Changing a minibinder against a bacterial ATP-binding protein

The target is an ATP-binding protein from bacteria, possibly a single domain of it: MIQIIYGSKGSGKTKKIVELANTLAPNAKGVVVYLDRTNHRMHDLDRNIRLVDAGHYGLKTQQEVLAFVKGMLAANYDIELVFVDGLTRLLDCNISELKDFYDGIDELSNEFGIKFVITASGAKEELPEFIARYVND

The starting minibinder is: SSEELVRELADLADDIKYVLYGLFVFRENGMNYEKLLPPLREELSRYRRLVDIAENNSSISDAYKRRLRRQYRFLKRAIRRAEREVRRAERS

This is the structural model for those sequences.
């Protein structure tokens, strides 16, 4: 469904999501996509992972990212697993502002049968209740 | 190598399709889909250059070259249609 890798800036979230992506991708039956703010991680990712550079397309709002993801899933029914890194930096917003985004991702996850793994920055005490169920502690 | 070229062509075609479908969703939701046209044009231009390289590569089959030409024409037409819709909307 949805898994969130939550932590403060500099806490190693990108390292964790890259490691998880490289662990899961070889055994995936379908396409694995890694949506990132830049293409800097291209060489750190398993060669079967499809990196998508959200910054290249000028995506600046949660509605734009959600619409782009919906389009991507409509374009490729073989997508099984989507990683999203750098979202809060891309959007320059607090995680508390993202309820509609996560609700939209949850709907897409259910509709297409896709697992999402998303990094999110924030202090431990600032974790919004609406996403706490997606965080594995 | 010809393997790297084939992979780059496949990846770029996927990127173009993702952006193009993203554009359709933006449009359906009344969002600013015009912002997706410049990266689409850039990627289509790069795709054309790679197709030209593939045409001159003897290790790539004629059947695959024909498929590349068909795909380029499809993507080009789709992007040009989107461009015309933007221009029409600006006049209204």
């Amino acid at each position: 469904m949805i898994q969130i890798i939550y932590g403060s800036k500099g806490s190693g979230k990108t390292k964790k999501i890259v490691e998880l992506a490289n662990t899961l991708a070889p055994n995936a039956k379908g396409v694995v996509v890694y949506l990132d703010r830049t293409n800097h991680r291209m060489h750190d990712l398993d060669r079967n992972i499809r990196l998508v550079d959200a910054g290249h397309y000028g995506l600046k709002t949660q509605q734009e990212v959600l619409a782009f993801v919906k389009g991507m899933l409509a374009a490729n029914y073989d997508i099984e697993l989507v990683f999203v890194d750098g979202l809060t930096r891309l959007l320059d917003c607090n995680i508390s502002e993202l309820k509609d985004f996560y609700d939209g991702i949850d709907e897409l996850s259910n509709e297409f049968g896709i697992k999402f793994v998303i990094t999110a920055s924030g202090a431990k005490e600032e974790l919004p209740e609406f996403i706490a169920r997606y965080v594995n502690d | 190598s010809s393997e790297e070229l084939v992979r780059e062509l496949a990846d770029l075609a996927d990127d173009i399709k993702y952006v193009l479908y993203g554009l359709f969703v933006f449009r359906e939701n009344g969002m600013n889909y015009e912002k997706l046209l410049p990266p689409l044009r850039e990627e289509l231009s790069r795709y054309r250059r790679l197709v030209d390289i593939a045409e001159n590569n003897s290790s790539i089959s004629d059947a695959y070259k024909r498929r590349l030409r068909r795909q380029y024409r499809f993507l080009k037409r789709a992007i040009r249609r989107a461009e015309r819709e933007v221009r029409r909307a600006e006049r209204s």

All structures here are computed rather than measured, and each outcome reflects how a prediction model scores the interface.

The first step combines p.Arg7Tyr, p.Asp11Asn, p.Asp15Asn and p.Tyr18Phe in the binder's first helix, and it ranks better, becoming the parent. Tyr7 removes a positive charge beside target Arg47 and hydrogen bonds to the backbone of target Ile49. Asn11 and Asn15 give up salt bridges to target Arg50, but both bond to the backbone of target Leu51 in a strand. Phe18 loses a hydrogen bond to target Asn76 and adds Val33 and Ile79 to its hydrophobic neighbors. These all look like sensible matches, though their contributions cannot be separated.

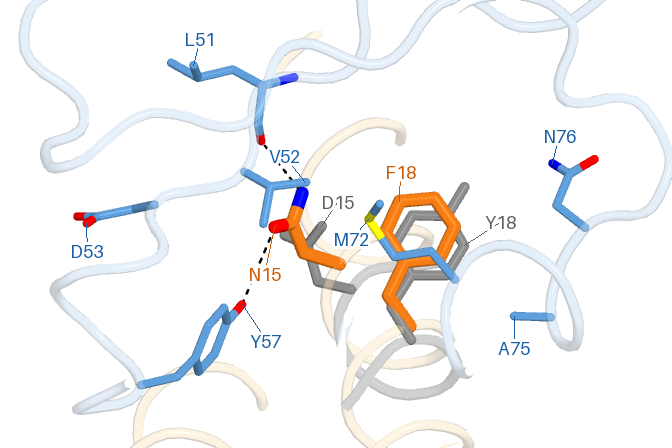
The changes p.Tyr18Phe and p.Asp15Asn near target Leu51, Val52, Met72 and Asn76, with old side chains gray, new ones orange and target residues blue. In every panel, a dashed line is a polar contact in that particular model; the discussion ignores those that don't recur across predictions.

Next come p.Glu4Ile and p.Phe18Leu, which rank far worse. Binder position 4 only grazes the target with either side chain. Phe18 reaches target Val33, Val52, Met72, Ala75 and Ile79, whereas Leu18 keeps only Met72. The likely problem is that leucine, although hydrophobic, is too small to span this pocket.

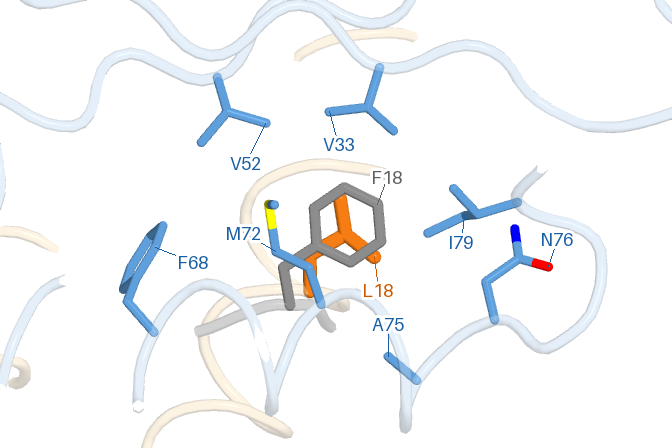
The change p.Phe18Leu among target Val33, Val52, Met72, Ala75 and Ile79.

The combination of p.Tyr7Trp, p.Phe18Leu, p.Val19Leu and p.Glu42Lys is computed to be unfavorable. Leu18 again misses target Val33, Ala75 and Ile79, and Leu19 keeps target Tyr57 but loses Phe68. Trp7 shifts its hydrogen bond from the backbone of target Ile49 to that of Arg47, while Lys42 in the second helix meets target His56. The new contacts apparently do not make up for the poorer central packing.

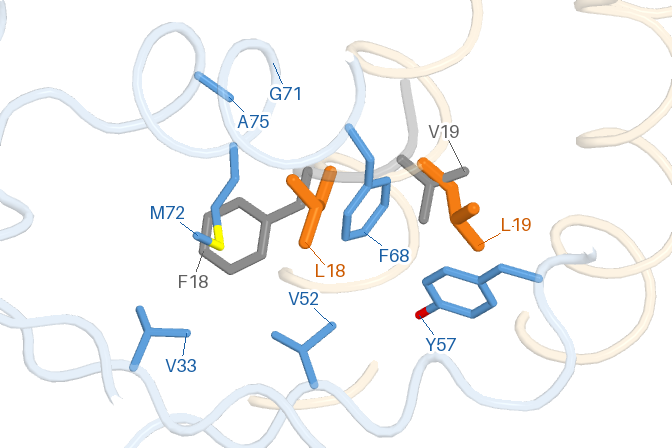
The changes p.Phe18Leu and p.Val19Leu with target Val52, Tyr57, Phe68 and Met72.

With p.Glu8Met and p.Phe18Ser, the design is inferior by the score. Met8 finds no lasting partner. Ser18 hydrogen bonds to target Arg50 and retains only Met72 from the pocket, and binder Asp14 loses its salt bridge to Arg50. Lost ring packing is again the probable cost, though the contacts do not explain why this step suffers less than the first one with Leu18.

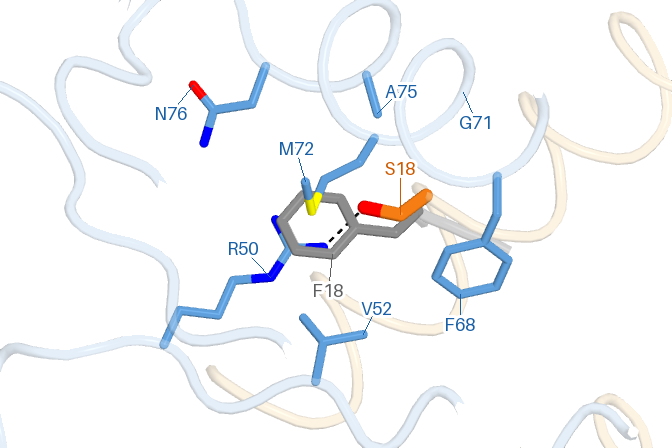
The change p.Phe18Ser near target Arg50, Val52 and Met72.

Pairing p.Phe26His with p.Pro39Lys ranks far worse. Phe26, late in the first helix, lies against target Glu64 and Ala67, but the more polar His26 sits by Gly71 and Ala74 instead. Lys39 in the second helix keeps proline's partners, target His56 and Tyr57, and adds a backbone hydrogen bond. Binder Phe18 also loses two pocket contacts, suggesting a shifted binder, for which either change could be responsible.

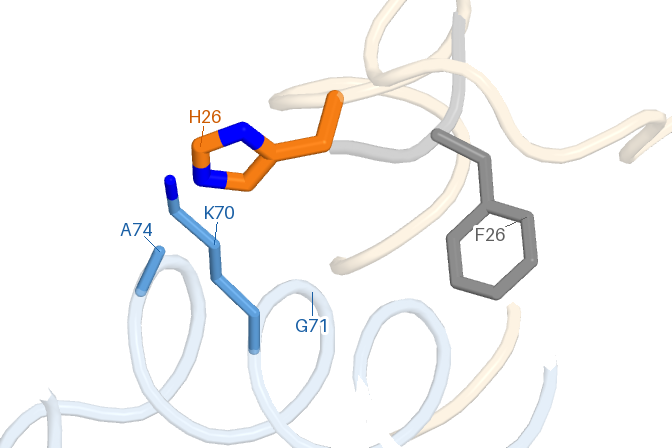
The change p.Phe26His near target Lys70, Gly71 and Ala74, with the old binder laid onto the new pose.

The set p.Glu8Lys, p.Tyr21Gly, p.Leu36Met and p.Glu42Tyr ranks about the same, so the parent stays. Gly21 gives up the ring that covers target Gly71, Ala74 and Ala75, while Met36 in the second helix gains packing against target Tyr57 and Phe68. Lys8 and Tyr42 make no stable contact. Either the ring at 21 is dispensable or the methionine compensates for it.

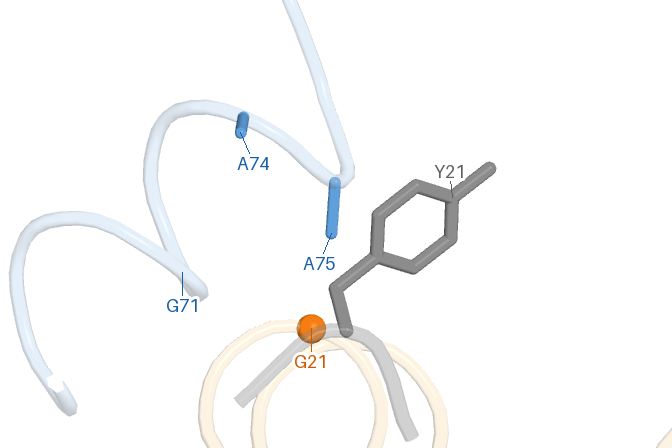
The change p.Tyr21Gly opposite target Gly71, Ala74 and Ala75.

Trying p.Lys17Asp with p.Pro39Tyr is also neutral by the score, and neither is kept. Binder position 17 only brushes target Ala75, which may be why reversing its charge is tolerated. Tyr39 rests on target His56 and Tyr57 as proline does, so this site seems to have room for a large side chain.

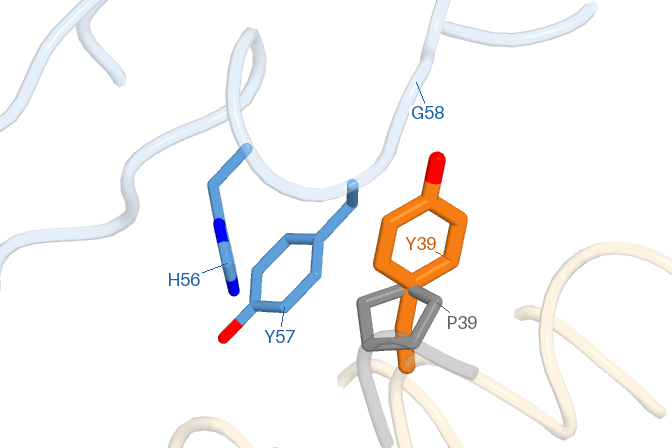
The change p.Pro39Tyr beside target His56, Tyr57 and Gly58.

The next step, p.Val19Ala with p.Gly22Ala, is superior by the score and becomes the parent. Ala19 keeps valine's contacts with target Tyr57 and Phe68. One helical turn along, Ala22 places a methyl group on Phe68, which binder Phe18 now reaches too. Trimming one side chain and extending the other plausibly seats the helix more snugly. Alanine also favors helices more than valine or glycine does, but neither change is tested alone.

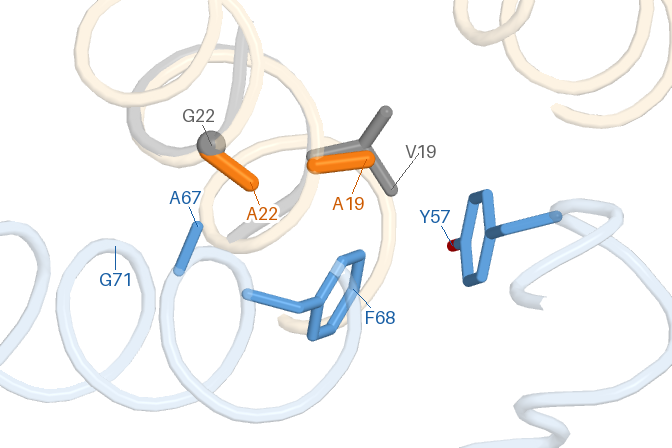
The changes p.Val19Ala and p.Gly22Ala near target Tyr57, Ala67 and Phe68.

Against this new parent, p.Ala19Met with p.Phe26Leu is computed to be strongly unfavorable. Met19 touches target Tyr57 but loses Phe68, just as Leu19 does, which suggests that long side chains fit poorly here. Leu26 keeps target Glu64 and Ala67, although binder Met31 in the nearby loop loses Ala67. Crowding at 19 and removal of the ring at 26 could both contribute.

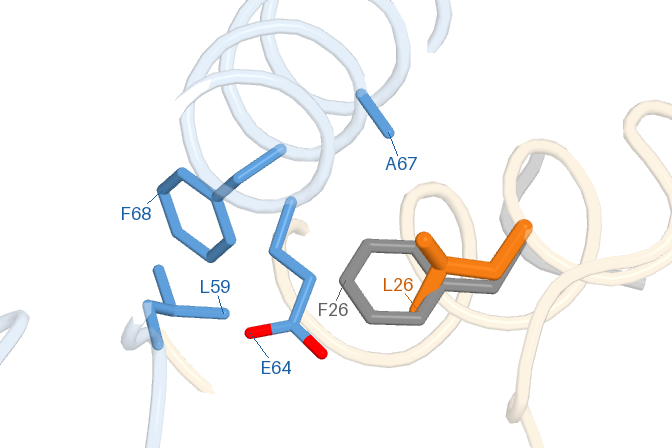
The change p.Phe26Leu near target Leu59, Glu64, Ala67 and Phe68.

Together, p.Glu4Leu, p.Phe18Tyr, p.Val25Ser and p.Pro39Lys rank far worse. Leu4 stays peripheral, Tyr18 loses target Val33 and Ile79, and the smaller, polar Ser25 no longer packs against target Ala67 and Lys70. Lys39 keeps its packing partners, but binder Lys35 loses contacts with target Gly58 and Glu64. Lys39 now appears in two large drops, making it a suspect without isolating it.

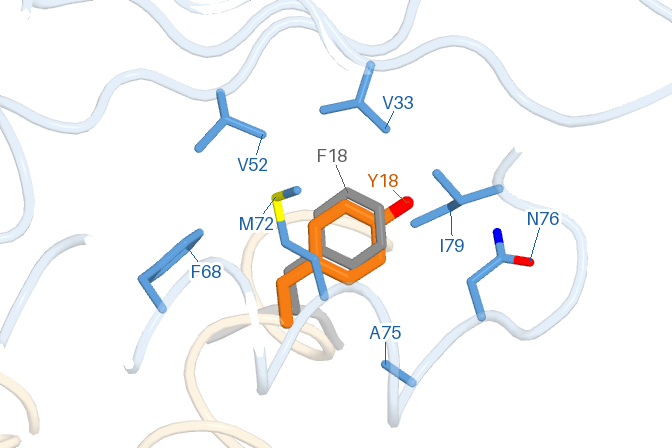
The change p.Phe18Tyr among target Val33, Val52, Phe68, Met72 and Ile79.

A design with p.Tyr7Met, p.Glu8Trp, p.Ala19Ser and p.Pro39Ser ranks worse. Met7 still touches target Arg47, but loses Met42 and the bond to the Ile49 backbone, which its side chain has no hydroxyl to make. Trp8 hardly reaches the target. Both serines preserve the old packing partners, so position 7 shows the clearest loss, though a polar Ser19 beside two target rings may also cost something.

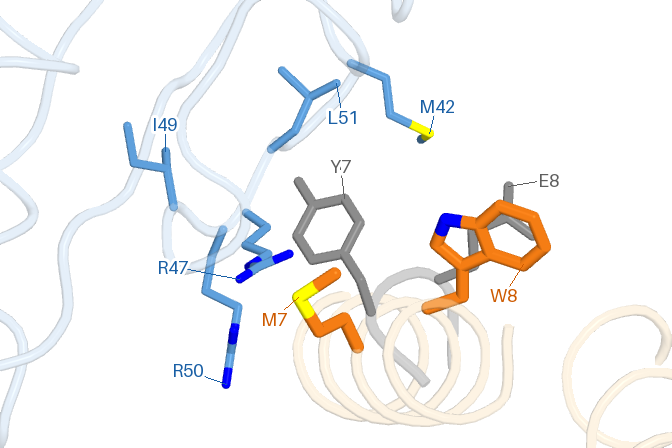
The changes p.Tyr7Met and p.Glu8Trp near target Met42, Arg47 and Ile49.

The ranking is essentially unchanged by p.Met31Leu and p.Tyr33Phe, and the parent stays. In the binder's loop, Leu31 keeps target Gln63 and Glu64 but loses Ala67, while binder Phe26 picks up target Phe68. Position 33 has no stable contact either way. The loop site seems to accept either aliphatic side chain.

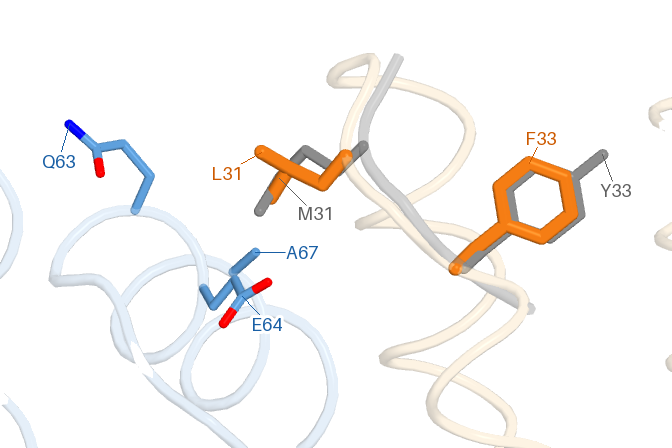
The changes p.Met31Leu and p.Tyr33Phe, with target Gln63, Glu64 and Ala67.

Making p.Asp14Ala and p.Asn56Arg likewise leaves the design level with the parent, and both are dropped. Ala14 still touches target Arg50 but cannot form the salt bridge, and binder position 56 makes no lasting contact. That bridge apparently adds little, perhaps because water competes for both charges.

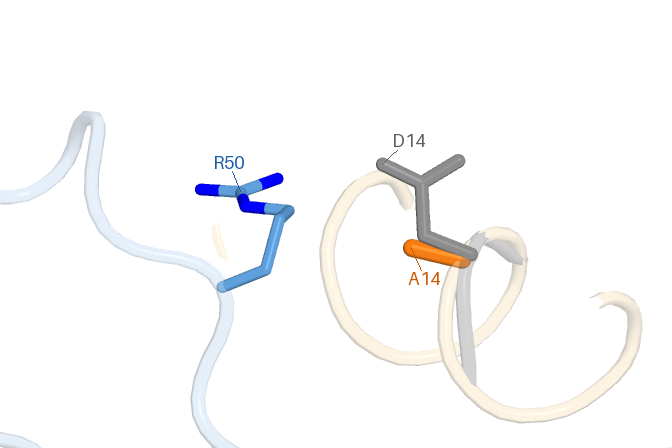
The change p.Asp14Ala beside target Arg50.

With p.Asn11Gln, p.Phe18Tyr, p.Tyr21Phe and p.Met31Leu, the design ranks about the same and is not adopted. Gln11 preserves the amide and the bond to the backbone of target Leu51. Phe21 covers the same target residues as tyrosine, and Leu31 again loses target Ala67. This time Tyr18 keeps all of the pocket except target Phe68, so its hydroxyl alone is unlikely to explain the earlier large drop.

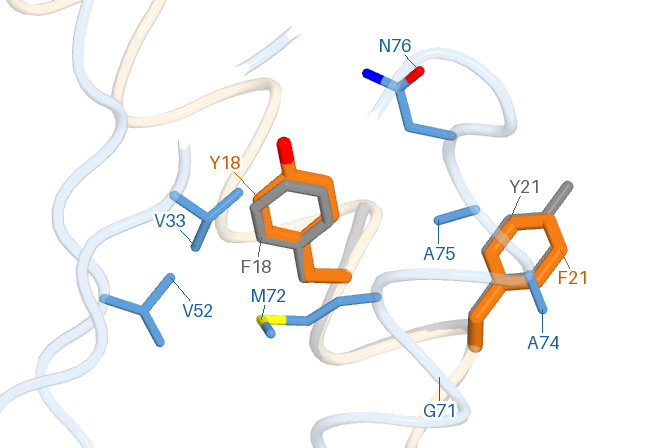
The changes p.Phe18Tyr and p.Tyr21Phe near target Val33, Val52, Gly71, Met72 and Ala75.

Restoring three starting residues through p.Tyr7Arg, p.Asn11Asp and p.Ala19Val, along with p.Asp52Arg, is computed to be unfavorable. Arg7 trades packing and a hydrogen bond for a like charge near target Arg47. Asp11 bonds to target Arg50 instead of the Leu51 backbone, whose carbonyl it could not donate to. Val19 keeps alanine's partners, and binder Arg52 has no stable target contact. This supports the earlier gains as a group.

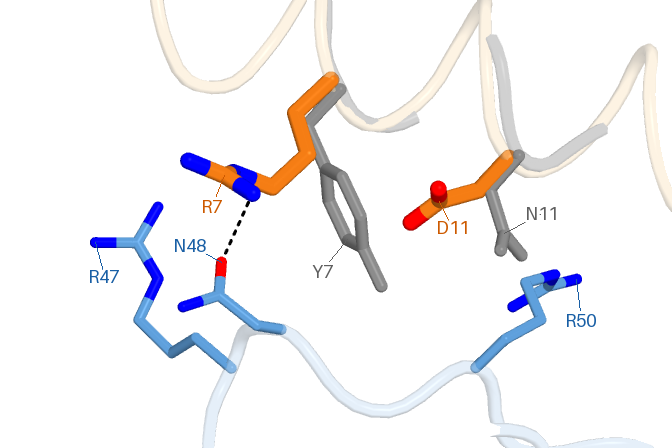
The changes p.Tyr7Arg and p.Asn11Asp near target Arg47, Asn48 and Arg50, with the old binder laid onto the new pose.

The pair p.Tyr21Trp and p.Leu36Lys is inferior by the score. Trp21 gains no new partners from its larger ring. Lys36 leaves target Tyr57 for a salt bridge with Glu64 and a bond to the Gly58 backbone, while binder Lys35 loses its own hold on Gly58. The two lysines may compete for one site, at the expense of leucine's hydrophobic packing.

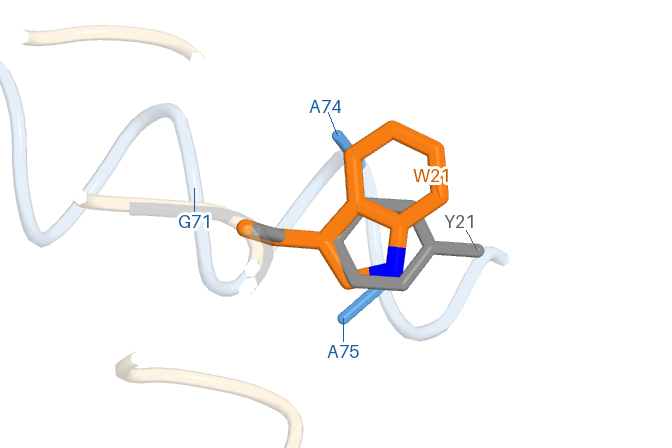
The change p.Tyr21Trp over target Gly71, Ala74 and Ala75.

The best design overall carries p.Arg7Tyr, p.Asp11Asn, p.Asp15Asn, p.Tyr18Phe, p.Val19Ala and p.Gly22Ala. It ranks better than the start, with a confidently predicted interface: SSEELVYELANLADNIKFALYALFVFRENGMNYEKLLPPLREELSRYRRLVDIAENNSSISDAYKRRLRRQYRFLKRAIRRAEREVRRAERS

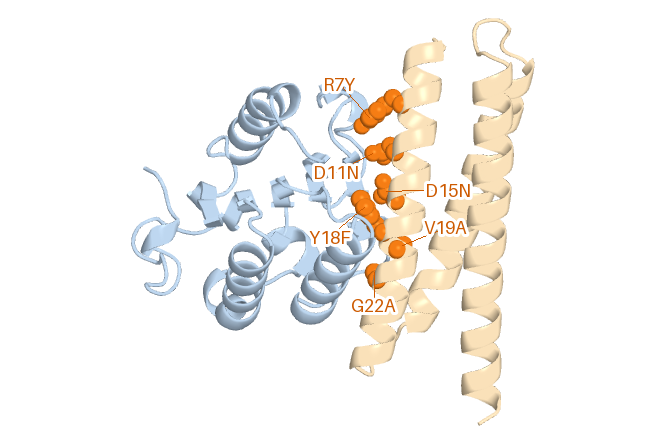
The whole final complex, with the target pale blue, the binder pale orange and side chains that differ from the start as orange spheres.

For this target, the predictions favor an aromatic ring at binder position 18, filling the pocket of target Val33, Val52, Phe68, Met72, Ala75 and Ile79. Phenylalanine is the safest choice, tyrosine is sometimes tolerated, and designs with leucine or serine rank worse. Beside it, they favor alanines at 19 and 22 against target Phe68. Toward the start of the helix, they favor Tyr7 by target Arg47 and neutral amides at 11 and 15 that bond to the target strand's backbone.

On the other side of the pocket, the predictions favor keeping hydrophobic Val25, Phe26 and Leu36, with Pro39 on target His56 and Tyr57 and Lys35 paired with target Glu64. Positions 14, 17 and 31 look more forgiving, and 21 tolerates phenylalanine. Things to avoid include arginine at 7, long side chains at 19 and lysine at 36 or 39, with the caution that each is only seen alongside other changes.